Mutations in a minibinder against an Algihabitans albus PAS domain-containing protein

The target was a PAS domain-containing protein from Algihabitans albus.

Target sequence: MSGIEEQPLREFYAYWSRCRGTRAIPRRKDIDPVDIPHLLPSLMLLDVHPGQQEGDYRFWFRLVGTAICDIAGMDLTGHWLNELFYPGPYVSYLVGLNREVVTLGRPTYSRTVLMLGGGIHRRTTSRVICPLGEDPGRVTMIVACQVFDSRPTWTPMVEEEDYDFEETRHCLLA

Starting binder: SERERLEAALRRLPPDERTIRMFLAAILDDDEELRRALAIAARLDSDDPAERQEAIKELIRLRWEAEPSEEARRR

A model of the two together, with the target as the first chain:
Amino acid sequence: MSGIEEQPLREFYAYWSRCRGTRAIPRRKDIDPVDIPHLLPSLMLLDVHPGQQEGDYRFWFRLVGTAICDIAGMDLTGHWLNELFYPGPYVSYLVGLNREVVTLGRPTYSRTVLMLGGGIHRRTTSRVICPLGEDPGRVTMIVACQVFDSRPTWTPMVEEEDYDFEETRHCLLA
Amino acid sequence: SERERLEAALRRLPPDERTIRMFLAAILDDDEELRRALAIAARLDSDDPAERQEAIKELIRLRWEAEPSEEARRR
């Protein structure tokens, strides 16, 4: 039903859905990370901050799992998503994915192909991005799970100077 | 420093928990939270596997609940 292709992401989405109970979205305190220890390397927790204009947001990495940091080539915890070293269009894309979740108060699933190594190496990543807050109009944090294809050693993203990308899946979840 | 002691304690965790160790070592900027983390981490040396697992869970929850300091937010 959800269309989420990756098993860890299906498990993460099912967990988030269970934690909200009768609420439209769970609060941060409704998530207990020890219930999903095997997902922690793939997990992110972001603070949502207002941006310069209404409807704009800034996202601060409060926690980032090591599988994500290994791909990034740096510890992302404590950095602003909006100011990462990635190419500007890719940063804007990622900010947009999170903005959509905040604006709609609903989780999303997306899959992206990165054309790395001067376009020679295609790498696939997918994520489920979920809102946390008192209600869908007051999303204050994001909890997300991100996975990467199983290719051997990725070149750290911080070492790639410029690359293009293509979104191949995008689903609004319930 | 207390941070250095915490990092040393976390390095003794089994390799299978390397990812969790790195997740837990991300910044605890508040001195009281750091002292709490050290007290919990002392139990990682327990001969009782259940006590070690409880200490790990307590460290994960402590990190999950931690609030960033004003200095960390100012970057």

All structures here were modeled, and every effect on binding is a prediction drawn from them, not a measurement.

Design 1 introduced A66V and E67K into the starting binder, and the predicted effect was strongly negative. In the loop after the binder's fourth helix, A66 had made a backbone hydrogen bond to target R62, while E67 had formed salt bridges with target R28 and R62. The variant could not be placed reliably on the target. A lysine facing two arginines would plausibly be repelled, though valine may have contributed too.

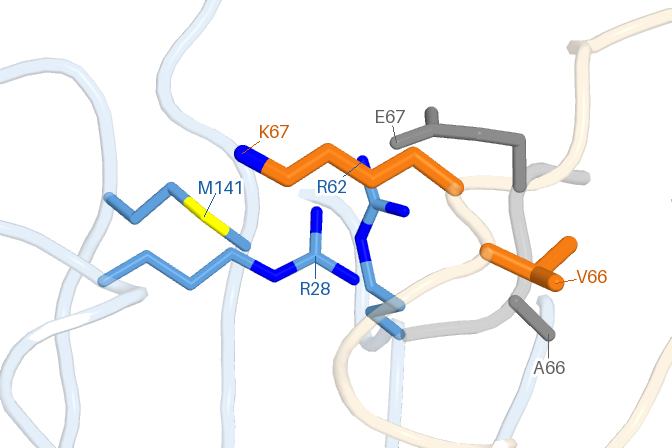
E67K and A66V laid onto the earlier pose near target R28 and R62, with old side chains gray, new ones orange and target residues blue. The close-ups each come from a single predicted structure, whose polar contacts are dashed; the text goes by what most predictions agree on, which may be fewer bonds.

Design 2 paired E65L with E67F and scored far below the starting binder. E65, in helix 4, had only grazed target R28, but phenylalanine at 67 removed the charge behind both salt bridges. Again no dependable binding mode emerged. Losing E67 was the likely common cause, although it was never mutated alone.

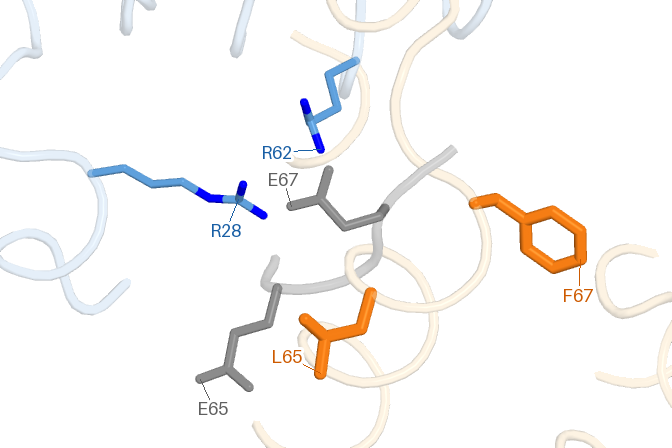
E67F and E65L laid onto the earlier pose beside target R28 and R62.

Design 3 made the single mutation F23W in helix 2, which was predicted to boost binding. Phenylalanine had packed against target L63. Tryptophan, with its larger ring and an NH donor, also reached target L40 and V64 and hydrogen-bonded to the V64 backbone. Nearby, binder R18 gained packing on target T66 and a salt bridge to D70, and binder T19 met target L40. This design became the current lead.

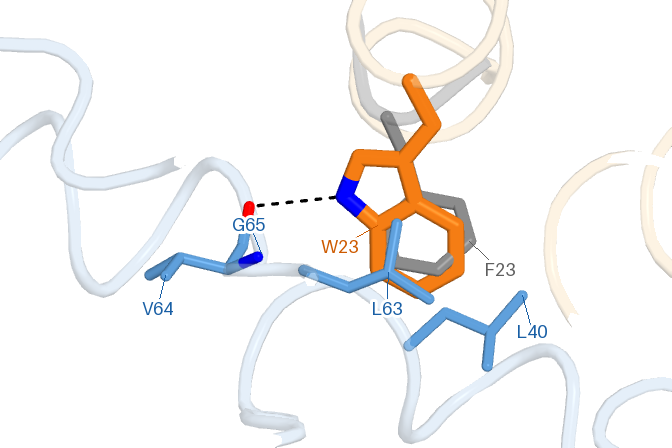
F23W with target L40, L63, V64 and G65.

Design 4 combined L13V, T19P and W23F, a set expected to hurt. Loop position 13 had no lasting target contact either way. T19 had hydrogen-bonded to target T66 and its backbone, whereas proline, lacking a donor, only packed on target P41. F23 lost the V64 contacts, and binder R18 let go of target T66 and D70. Binder I20 picked up target P37, apparently too little to compensate.

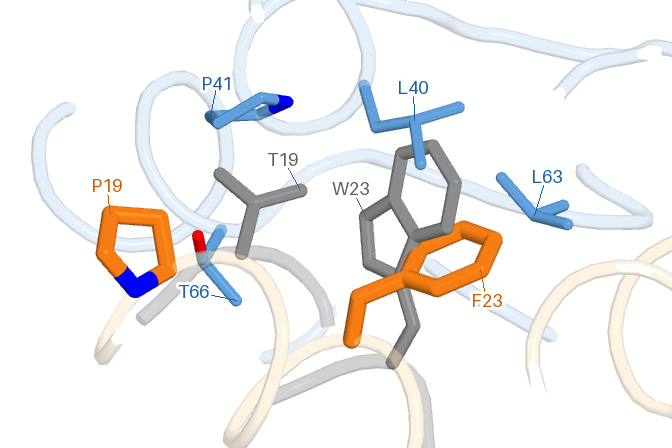
W23F and T19P near target L40, P41, L63 and T66, with the old binder laid onto the new pose.

Design 5, with R18H, K57A and E65Q, scored below the current lead. Histidine still packed on target T66 but, being shorter and mostly neutral, made no salt bridge to D70. In helix 4, A57 kept the contact with target V34, and Q65 brushed target R28 as glutamate had. Binder W23 also stopped packing on target V64. The missing salt bridge was a plausible cause, though not an isolated one.

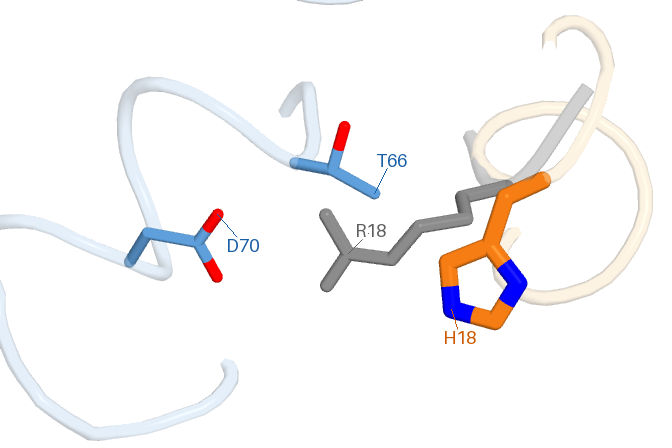
R18H beside target T66 and D70.

Design 6 tested E65D, and predicted binding was essentially unchanged. Both acids made only glancing contact with target R28, suggesting that side-chain length mattered little here. Binder R73 gained a hydrogen bond to target H49, but the mutation was not kept.

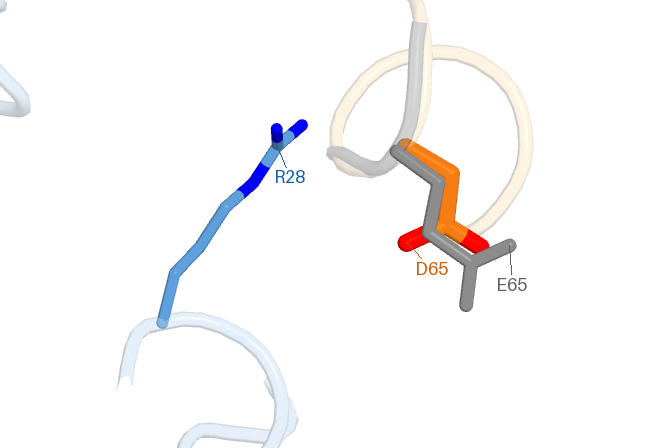
E65D next to target R28.

In design 7, I20A was expected to reduce affinity. This helix 2 isoleucine had only skimmed target L40, and alanine made no stable contact. Binder W23 also lost its packing on target V64, so the bulkier residue may have helped indirectly, by keeping the helix seated.

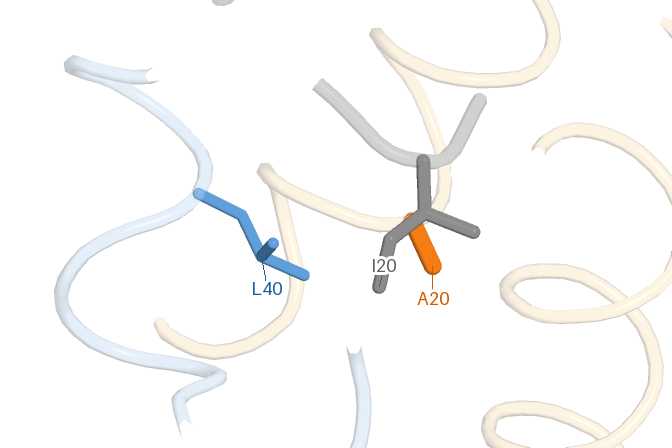
I20A near target L40.

Design 8 carried R63A in helix 4 and scored about level with the current lead. Arginine had packed on target L63, which alanine scarcely reached, while binder I27 moved into contact with that leucine. The arginine therefore seemed dispensable, but the lead stayed the same.

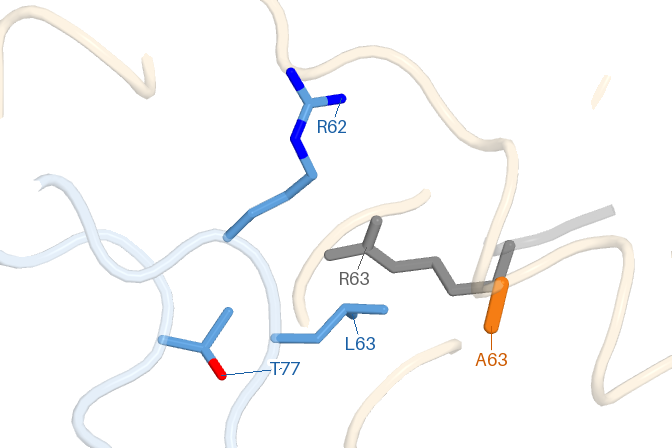
R63A with target R62, L63 and T77.

Design 9 brought together R18D, T19F and W23F, and the predicted effect was negative. D18 lost the contacts with target T66 and D70, as might be expected of an acid near another acid. F19 packed on target L40 and P41 but could not replace threonine's hydrogen bonds, and F23 gave up target V64. Binder M22 gained packing on target G65, yet helix 2 had lost its polar anchors.

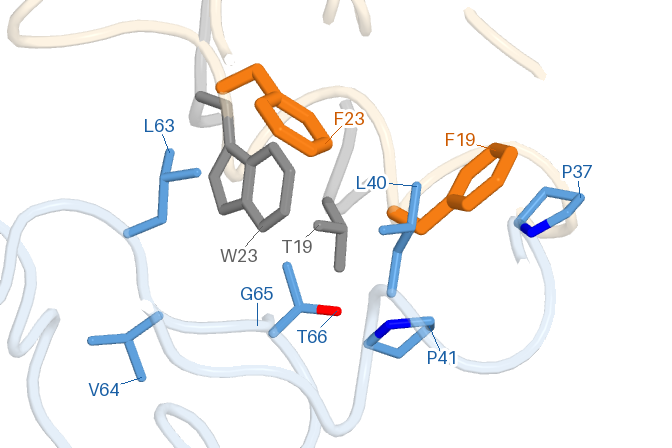
T19F and W23F among target L40, P41, L63, V64 and T66.

For design 10, T19V and M22F were predicted to diminish binding sharply. Valine resembles threonine in shape but lacks a hydroxyl for bonding to target T66. M22, also in helix 2, had rested against target T66 and D75, where a rigid ring might fit less well than flexible methionine. The modeled placement was too uncertain to show new contacts, and either mutation could have been responsible.

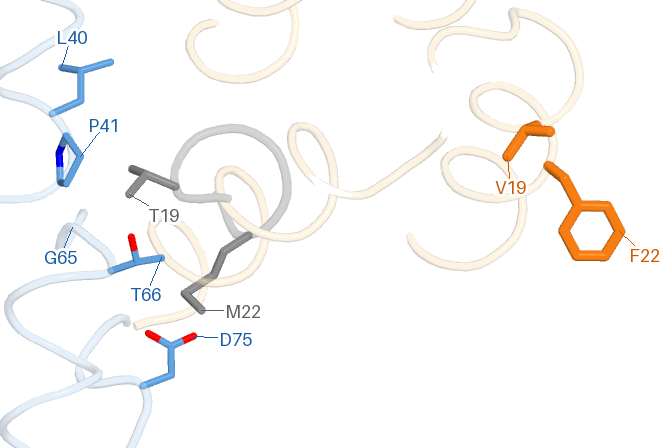
M22F and T19V laid onto the earlier pose near target L40, T66 and D75.

Design 11 made I20V and A26S, both in helix 2, and scored above the current lead. V20 dropped the faint contact with target L40, while S26 came lightly against target T77, where alanine had had no regular partner. These small shifts did not explain the gain. Since valine also lacked the L40 contact, its loss alone probably did not account for the I20A result. Both mutations were carried forward.

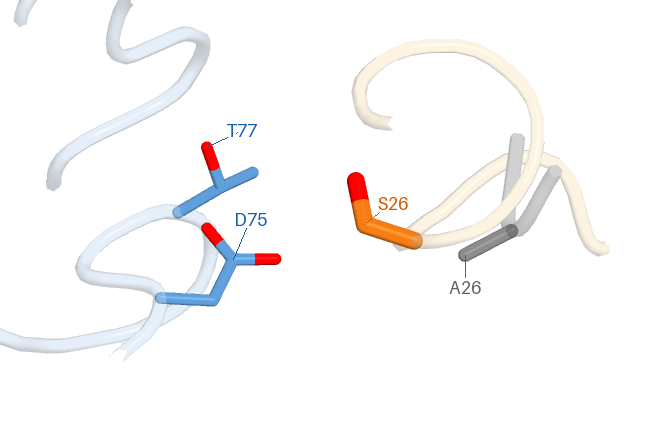
A26S near target D75 and T77.

Design 12 joined W23F with E65S and was expected to hurt considerably. F23 kept target L40 and L63 but lost the packing and hydrogen bond with V64. E65 had made a backbone hydrogen bond to target R28 in this lead, which faded to a slight touch with serine, although binder W64 gained packing there. Binder R18, T19 and M22 each shed a contact with target T66 or C69, suggesting that helix 2 had loosened.

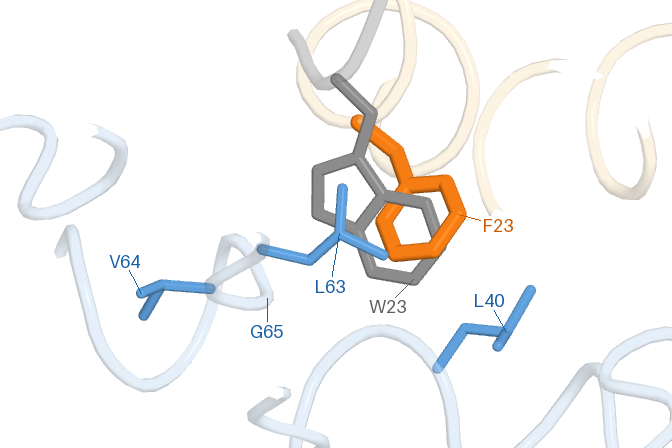
W23F with target L40, L63, V64 and G65.

In design 13, R18E and T19I were predicted to diminish binding. E18 packed on target L40, P41 and T66 and took over the hydrogen bonds to T66, while I19 left the interface. Binder R21 now supplied the salt bridge to target D70, and binder M22 exchanged target T66, C69 and D75 for L63. Helix 2 appeared to have shifted into a less favorable arrangement.

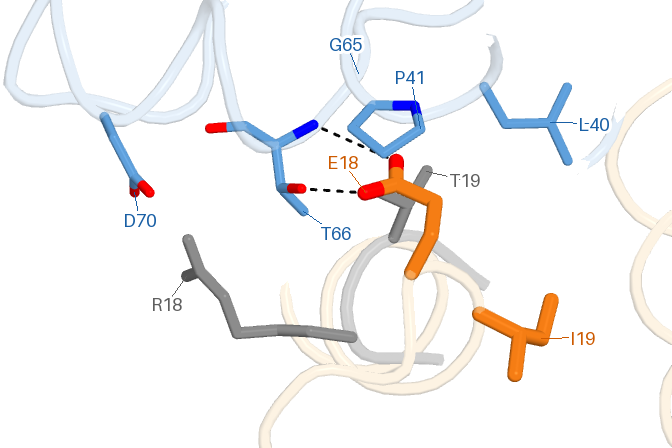
R18E and T19I near target L40, P41, T66 and D70.

Design 14 applied W23F alone and scored far below the current lead. Phenylalanine retained only target L63, losing L40 and V64, and binder T19 lost its hydrogen bond to the target T66 backbone. Binder I27 gained packing on target W60 and T77. The result isolated the value of tryptophan and suggested that W23F could account for much of the drop in design 12.

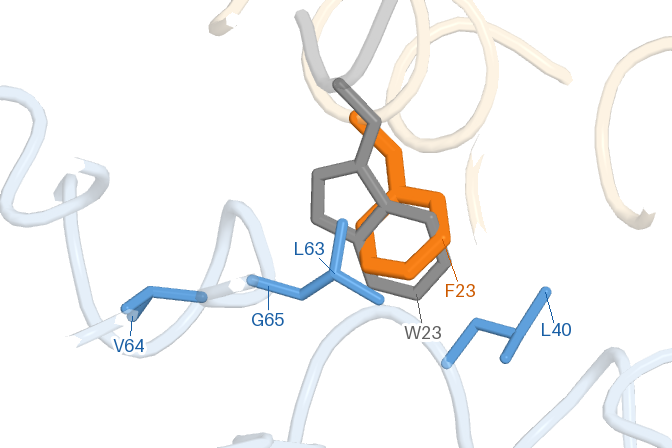
W23F on its own, with target L40, L63, V64 and G65.

Design 15 introduced L28P, D31S and R63K, which together were expected to enhance affinity. Binder loop positions 28 and 31 stayed clear of the target. K63 kept the packing on target L63 but not the hydrogen bond that arginine had made to the target R62 backbone in this lead. Binder W64 gained packing on target R28 and lost it on L63. The contacts offered no clear explanation, and no single mutation could be credited. All three were kept.

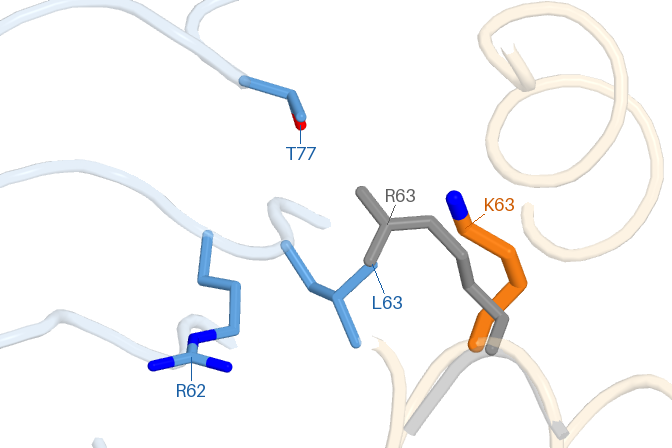
R63K beside target R62, L63 and T77.

Design 15 was the best overall, carrying I20V, F23W, A26S, L28P, D31S and R63K. It scored far above the starting binder, with a confidently modeled interface.

Final binder: SERERLEAALRRLPPDERTVRMWLASIPDDSEELRRALAIAARLDSDDPAERQEAIKELIRLKWEAEPSEEARRR

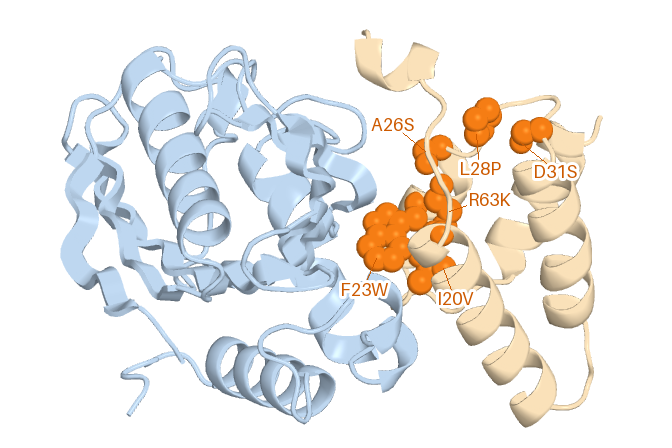
The whole final complex, with the target pale blue, the binder pale orange and side chains that differ from the start as orange spheres.

The predictions favored, most clearly, tryptophan at binder position 23, covering target L40, L63 and V64 and hydrogen-bonding to the V64 backbone. Along the same helix they favored a long positive side chain at 18 for target D70, a small hydroxyl-bearing one at 19 for T66, and methionine at 22 against T66 and C69. They also supported an acid at 67 between target R28 and R62. These latter preferences came from combined mutations and were less certain.

Other binder contacts persisted but were never varied: I60 and W64 on the hydrophobic surface around target P33, V34, L40, L43 and L45, R61 paired with target D32, and P68 on target W60. In the best design, R73 also engaged target D47 and H49. Binder position 63 tolerated alanine or lysine, and 65 tolerated aspartate. The predictions argued against phenylalanine at 23, alanine at 20, and combinations that removed the charge of R18, the hydroxyl of T19 or the acid of E67.